The helical face of COX assembly mitochondrial protein, from jawed vertebrates, poses a problem of mixed chemistry. Acidic side chains and lysines lie among exposed leucine, isoleucine and aromatic residues, so a binder can hardly cover the nonpolar surface without also taking water away from charged groups. The binder here is a nanobody. All structures and binding effects described are inferred by computation, and none has been observed in an experiment.

Target sequence: MEPPPGTAEEPELRHVEKDVLIPKIMREKARELCSDKVQAFTKCCQESGFLMIVKCQQENAALKECLTTYYNDPAFYEECKIEYLKEREEFRATGIPAKQRQQKLPTSM

Starting nanobody: DVQLQESGGGLVQAGGSLRLSCAASGSLSSMIYTGWWRQAPGKEREFVARIRNTGDIRLADSVKGRFTISIDSAENTLALQMNRLKPEDTAVYYCFAAGSRRYWGQGTQVTVSS

Co-folded model of the target and the binder:
């Protein structure tokens, strides 16, 4: 999944970040945004059983349309990139063991 | 189907403040998140702020400490309080709301003079 056109210039992202990690977040967030379509398709499949391929085409099309709209949206890509970068920043900030910052008190003996 | 309309833009001197509002025809509380983007002339659209239905807020680094985003559920409006404005904040500001569909407002002009 490639980023849509019109995305703001990025300072420096690794290949795996651009091509794997951000698109993974995009897929997860798009399913959340389209959750009503996911639920409608799932309900239709459960009610239709083995006939779901024939009976649930409208629900499947609505879900695919919703997801595709987000995958092609440059604003959505940027929102997902910001979320990824915030998660990365939080990990970098907490990667230092807390014990080396906690050396302050003598023993209470 | 949701229609969004921004208001509150205008001309302001650097260091000043403006409050933008975004009125919605449908319930903002049913959206997954709502927020603001901006676009300066000749530039690509830039993220400003968003608030999720969980209350989680993200702000662009360029506006942290100066801008505040909020939702008034009773009036069904999204607000952006902009303080300590700089000429670099000059842009058309767009409200957006996202759920199974994404909705955009038509934009309101903010101009910050020296």
């Amino acid at each position: 999944m490639e980023p849509p056109p019109g995305t703001a210039e990025e300072p420096e992202l690794r290949h795996v970040e651009k091509d794997v990690l951000i698109p993974k977040i995009m897929r997860e967030k798009a399913r959340e945004l389209c959750s009503d379509k996911v639920q409608a398709f799932t309900k239709c499949c459960q009610e239709s059983g083995f006939l779901m391929i024939v009976k649930c085409q409208q629900e499947n099309a609505a879900l695919k349309e919703c997801l595709t709209t987000y995958y092609n949206d440059p604003a959505f890509y940027e929102e997902c990139k910001i979320e990824y970068l915030k998660e990365r920043e939080e990990f970098r900030a907490t990667g230092i063991p807390a014990k080396q910052r906690q050396q302050k008190l003598p023993t209470s003996m | 189907d949701v229609q969004l309309q921004e208001s509150g833009g205008g001309l302001v001197q650097a260091g000043g403040s403006l409050r933008l509002s975004c009125a919605a025809s449908g319930s903002l509380s049913s959206m997954i998140y709502t927020g603001w983007w901006r676009q300066a002339p000749g530039k690509e659209r830039e993220f400003v702020a968003r608030i999720r239905n969980t209350g989680d807020i993200r702000l662009a680094d360029s506006v942290k400490g100066r801008f505040t985003i909020s939702i008034d559920s009773a009036e069904n409006t999204l607000a952006l309080q902009m303080n300590r404005l700089k000429p670099e904040d000059t842009a058309v500001y767009y409200c957006f709301a996202a759920g199974s569909r994404r909705y955009w407002g038509q934009g309101t002009q903010v101009t910050v003079s020296s």

In the starting model, the binder's CDR1 lies against target Glu32 and Leu33, its CDR2 arginines pair with target Glu32 and Glu83, and its CDR3 reaches target Leu33, Tyr70, Asp73 and Glu79. The framework aromatics Trp37, Phe47 and Trp104 together cover target Ala75, Glu79 and Ile82. Each mutation is made in the working design, the best up to that point, and compared with it.

Phe96Lys, in CDR3, is predicted to impair binding. The original phenylalanine only grazes target Glu79, and although a lysine might seem a natural partner for that carboxylate, the variant has no reliably modelled binding mode. The ring may matter more for supporting the binder's own surface than for touching the target. Phe96 stays.

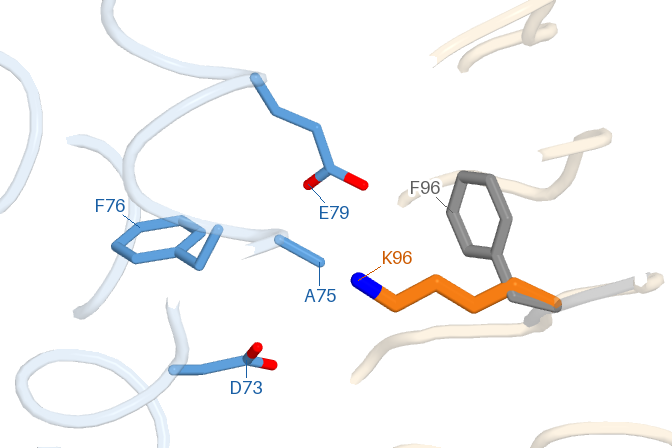
Phe96Lys laid onto the earlier pose near target Asp73, Ala75, Phe76 and Glu79, with the old side chain gray, the new one orange and target residues blue. These views use one predicted model apiece and draw its polar contacts as dashes; the description keeps to bonds found in a majority of the models.

Arg102Gln, further along CDR3, is predicted to be deleterious. The arginine rests against target Tyr70 and forms salt bridges with Asp73 and Glu79, whereas the glutamine variant cannot be placed with confidence. Glutamine can donate hydrogen bonds, but it is shorter and uncharged, which probably makes it a poor substitute between these acids. The starting sequence remains the working design.

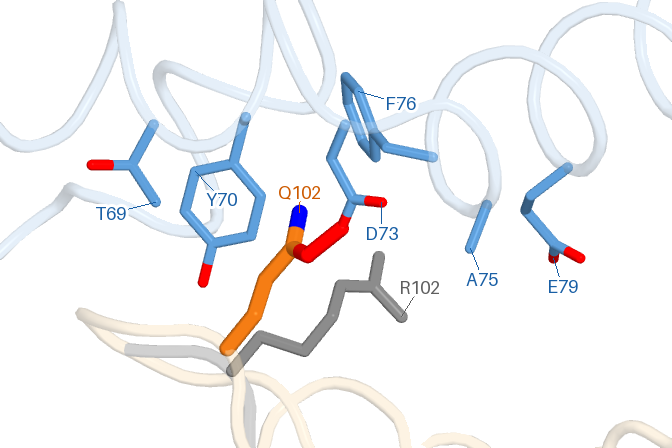
Arg102Gln with target Tyr70, Asp73, Glu79 and their neighbours.

In CDR1, Ile32Leu is predicted to improve binding. Both side chains lie against target Glu32 and Leu33, and elsewhere the binder's Phe47 gains contact with target Glu79. Moving the branch one carbon away from the backbone keeps the nonpolar character and may let the interface settle more comfortably. Leu32 is carried forward.

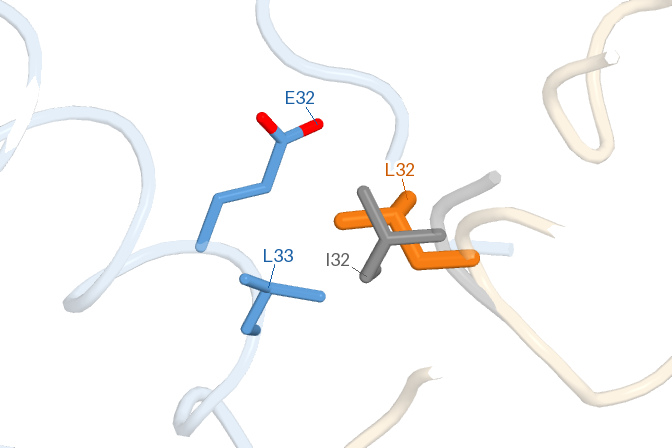
Ile32Leu beside target Glu32 and Leu33.

The CDR2 mutation Thr54Asn is predicted to be beneficial. Neither residue makes a persistent contact with the target, so the contacts do not explain the gain. An effect on loop shape is possible, since asparagine accepts turn conformations that threonine disfavours. Asn54 joins Leu32 in the working design.

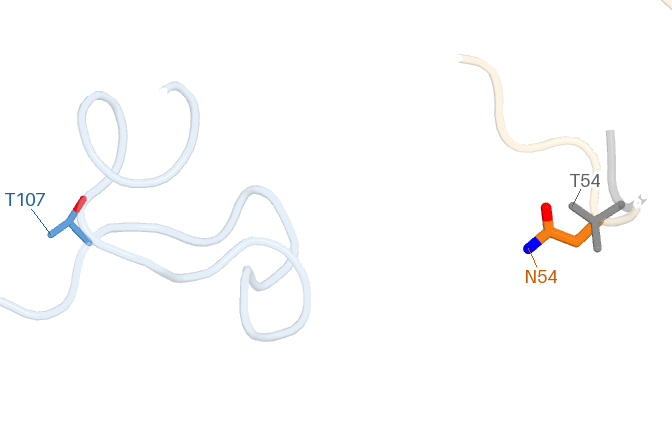
Thr54Asn shown with target Thr107.

Tyr33Phe, in CDR1, is predicted to impair binding severely. In the working design the tyrosine sits against target Leu33, and without its hydroxyl no dependable complex emerges. Tyr33 hydrogen bonds to target Glu79 in the starting model, which suggests a polar role, but that bond is not a steady feature of the working design, so the explanation is tentative. The tyrosine is kept.

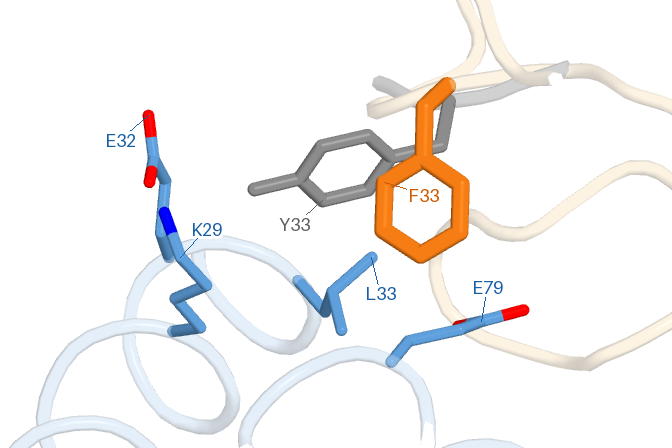
Tyr33Phe laid onto the earlier pose, with target Lys29, Glu32, Leu33 and Glu79.

At the same position, Tyr33Leu is predicted to be strongly deleterious. Leucine could in principle maintain a nonpolar contact with target Leu33, yet the variant's position on the target is uncertain. It lacks the ring, reach and hydroxyl of tyrosine, and hydrophobicity alone appears insufficient here. The mutation is dropped.

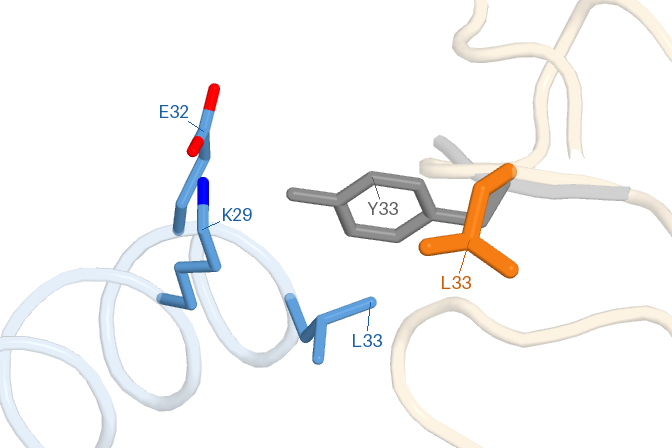
Tyr33Leu laid onto the earlier pose, with target Lys29, Glu32 and Leu33.

The design with Phe96Trp in CDR3 is predicted to bind far less well. The phenylalanine's marginal contact with target Glu79 gives way to a model with no trustworthy arrangement of the partners. The larger indole may crowd nearby binder residues. Taken with the lysine result, this suggests that both the size and the nonpolar character of Phe96 matter, and it is retained.

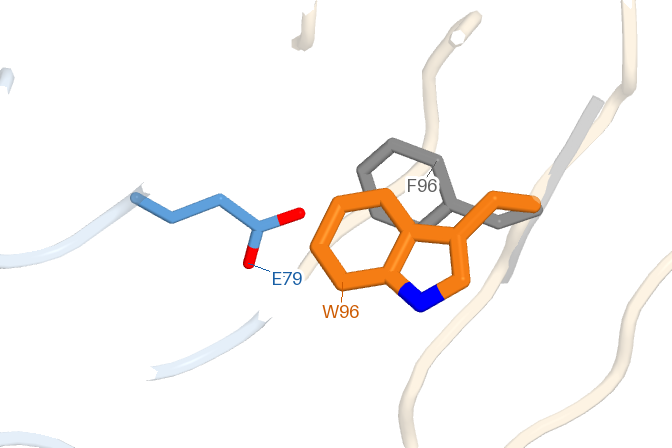
Phe96Trp overlaid on the earlier pose beside target Glu79.

Gly99Asp, also in CDR3, is predicted to be highly deleterious. The glycine hydrogen bonds through its backbone to target Tyr70, while the aspartate variant finds no well-defined placement. A side chain here may clash or disfavour the loop's conformation, and this one also brings negative charge toward an acidic surface. Gly99 stays.

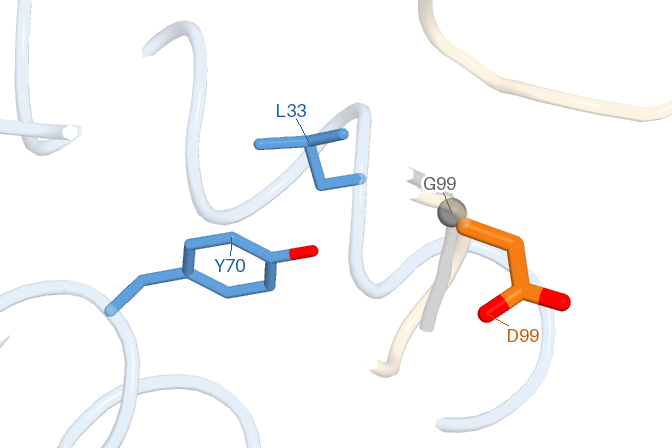
Gly99Asp overlaid on the earlier pose near target Leu33 and Tyr70.

Arg58Leu, in CDR2, is predicted to improve binding. The arginine lies against target Ile82 and Lys86 and forms a salt bridge with Glu83. Leucine gives up that bridge but makes close contact with the same residues. It plausibly suits the surface formed by Ile82 and the aliphatic stems of Glu83 and Lys86, and it removes a positive charge from beside the lysine. The binder's Arg50 still supplies a partner for Glu83. Leu58 enters the working design.

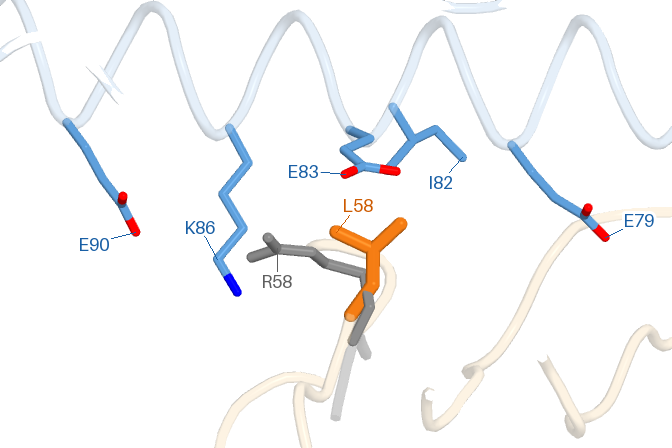
Arg58Leu with target Glu79, Ile82, Glu83, Lys86 and Glu90.

Arg101Lys, in CDR3, is predicted to be neutral. Either residue hydrogen bonds to target Tyr70 through the backbone, which probably explains why exchanging one long cationic side chain for another matters little. Whether the charge itself is needed remains untested. The working design keeps Arg101.

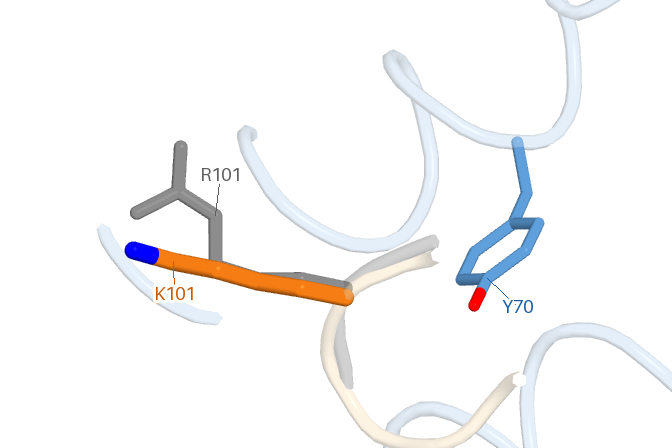
Arg101Lys beside target Tyr70.

Gly99Ile is predicted to impair binding greatly. Where glycine offers its backbone to target Tyr70, isoleucine leaves the complex without a reliable geometry. Because aspartate and isoleucine fare similarly, charge is unlikely to be the whole cause. Limited room, or a backbone shape that only glycine adopts easily, would fit both results. Glycine is retained.

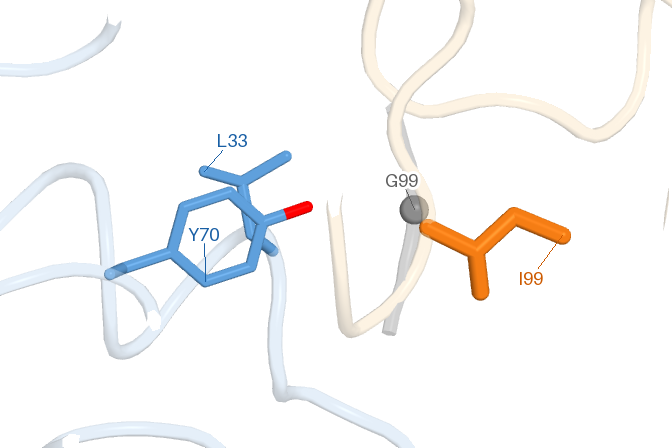
Gly99Ile laid onto the earlier pose near target Leu33 and Tyr70.

Back in CDR1, Tyr33Met is predicted to be deleterious. Methionine preserves the contact with target Leu33, but the surroundings shift. Target Glu32 loses both its contact with binder Leu32 and its salt bridge with binder Arg52, which now lies against target Lys29 and pairs with Glu83. The flexible thioether costs less than phenylalanine or leucine, yet none of these seems to reproduce tyrosine's combination of shape and polarity. Tyr33 stays.

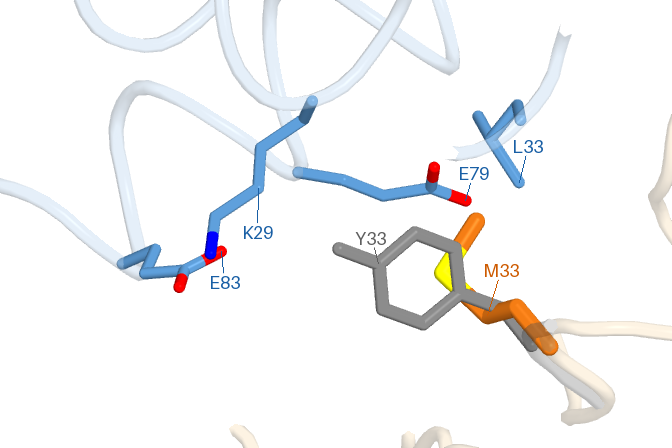
Tyr33Met with target Lys29, Leu33, Glu79 and Glu83.

The CDR3 mutation Ser100Lys is predicted to be strongly deleterious. Serine makes a main-chain hydrogen bond to the backbone of target Leu33. Lysine loses it and forms a salt bridge with target Asp36, while binder Tyr33 regains its packing and hydrogen bond with Glu79. These additions do not compensate, perhaps because the backbone bond fixes the loop's position in a way that an ion pair on a flexible side chain cannot. Ser100 is kept.

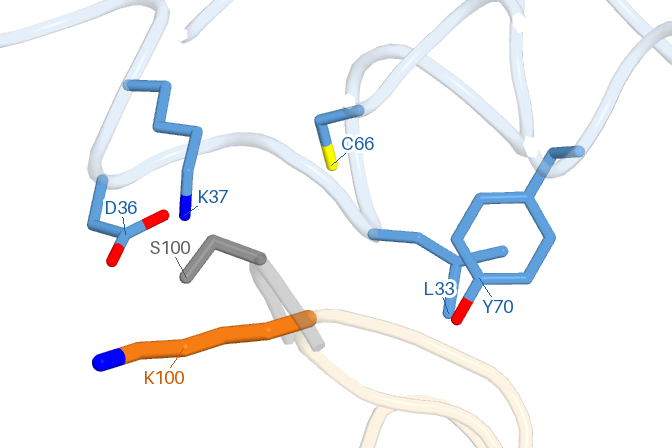
Ser100Lys with target Leu33, Asp36, Lys37, Cys66 and Tyr70.

Ala98Phe, in the same loop, is predicted to impair binding severely. Alanine only brushes target Leu33 and Tyr70, and with phenylalanine no convincing bound arrangement is found. A light contact need not mean that there is a cavity to fill, and the ring may displace the adjoining stretch of backbone that bonds to the target. The working design is unchanged.

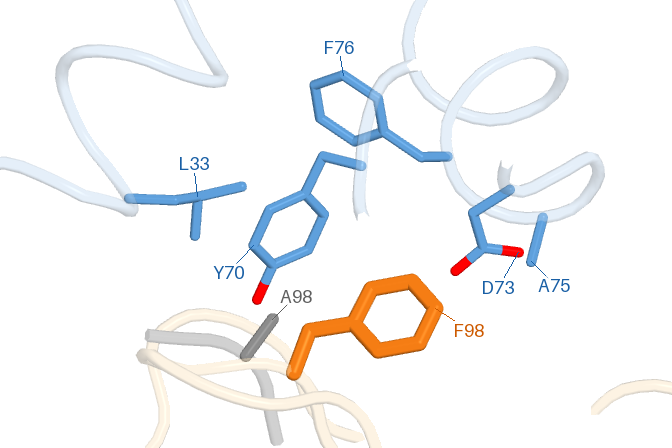
Ala98Phe with target Leu33, Tyr70, Asp73, Ala75 and Phe76.

In CDR2, Leu58Tyr is predicted to be deleterious. Tyrosine still lies against target Glu83 and Lys86 but loses Ile82, and a renewed contact between binder Arg102 and target Tyr70 does not offset the change. Compact, branched leucine seems to match this patch better than either a flat aromatic ring or a long charged chain, and it remains in place.

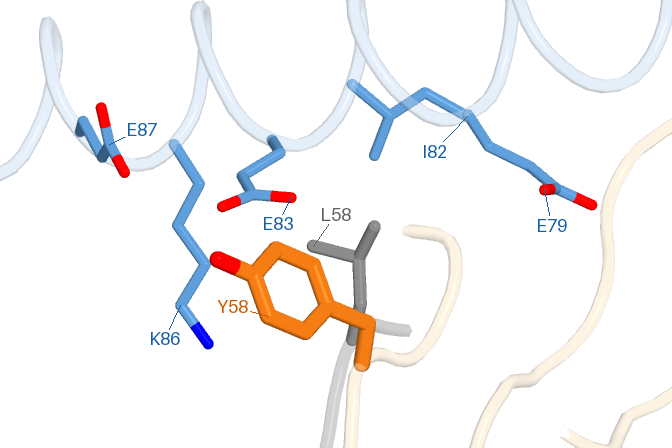
Leu58Tyr with target Glu79, Ile82, Glu83, Lys86 and Glu87.

Arg52Tyr, also in CDR2, is predicted to be neutral. The arginine pairs with target Glu32 but sits close to the like charge of Lys29. Tyrosine exchanges both interactions for a hydrogen bond to Lys29. Elsewhere, binder Tyr33 touches and hydrogen bonds to target Glu79, and binder Arg102 meets target Tyr70. The lost salt bridge may roughly cancel the relieved repulsion and added contacts. Arg52 is retained.

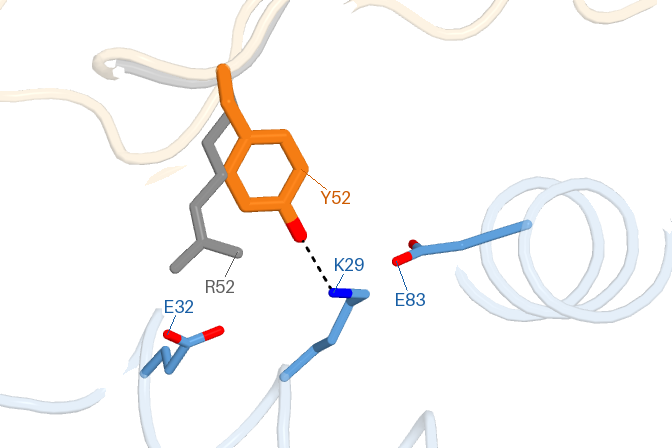
Arg52Tyr with target Lys29, Glu32 and Glu83.

The best design overall is Ile32Leu + Thr54Asn + Arg58Leu. It is predicted to bind far better than the starting nanobody, and its interface is modelled with confidence.

Final sequence: DVQLQESGGGLVQAGGSLRLSCAASGSLSSMLYTGWWRQAPGKEREFVARIRNNGDILLADSVKGRFTISIDSAENTLALQMNRLKPEDTAVYYCFAAGSRRYWGQGTQVTVSS

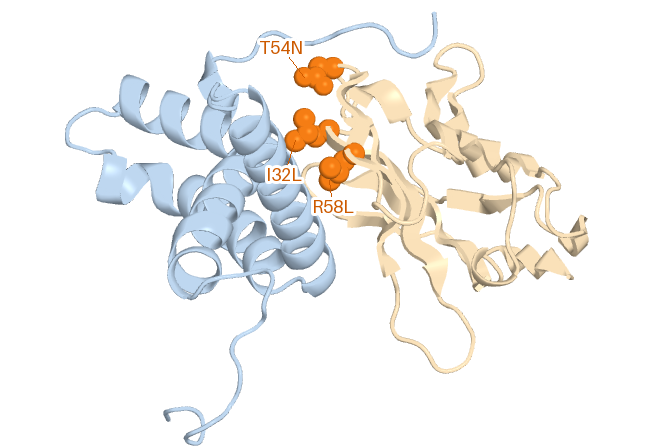
The whole final complex, with the target pale blue, the binder pale orange and the side chains from Ile32Leu + Thr54Asn + Arg58Leu as orange spheres.

For this target, the predictions favour a CDR3 that brings its backbone close to target Leu33 and Tyr70, hydrogen bonding through Gly99, Ser100 and Arg101. That appears to call for small residues at binder positions 98 to 100, with glycine at 99, while position 101 accepts lysine as well as arginine. Arginine is preferred at 102, facing target Asp73 and Glu79, and phenylalanine at 96 despite its slight contact.

Outside CDR3, the predictions favour leucine at binder position 32 and tyrosine at 33, both against target Leu33, and leucine at 58 against target Ile82, Glu83 and Lys86. Asparagine is preferred to threonine at 54 for reasons the contacts do not show, and 52 takes arginine or tyrosine. The binder's Trp37, Phe47 and Trp104 cover the target helix from Ala75 to Ile82, and its Arg50 pairs with Glu83, although no mutation tests their contributions. The predictions argue against adding bulk at binder positions 96 and 98 to 100, removing the Tyr33 hydroxyl or the Arg102 charge, and introducing a lysine merely because a target carboxylate lies nearby.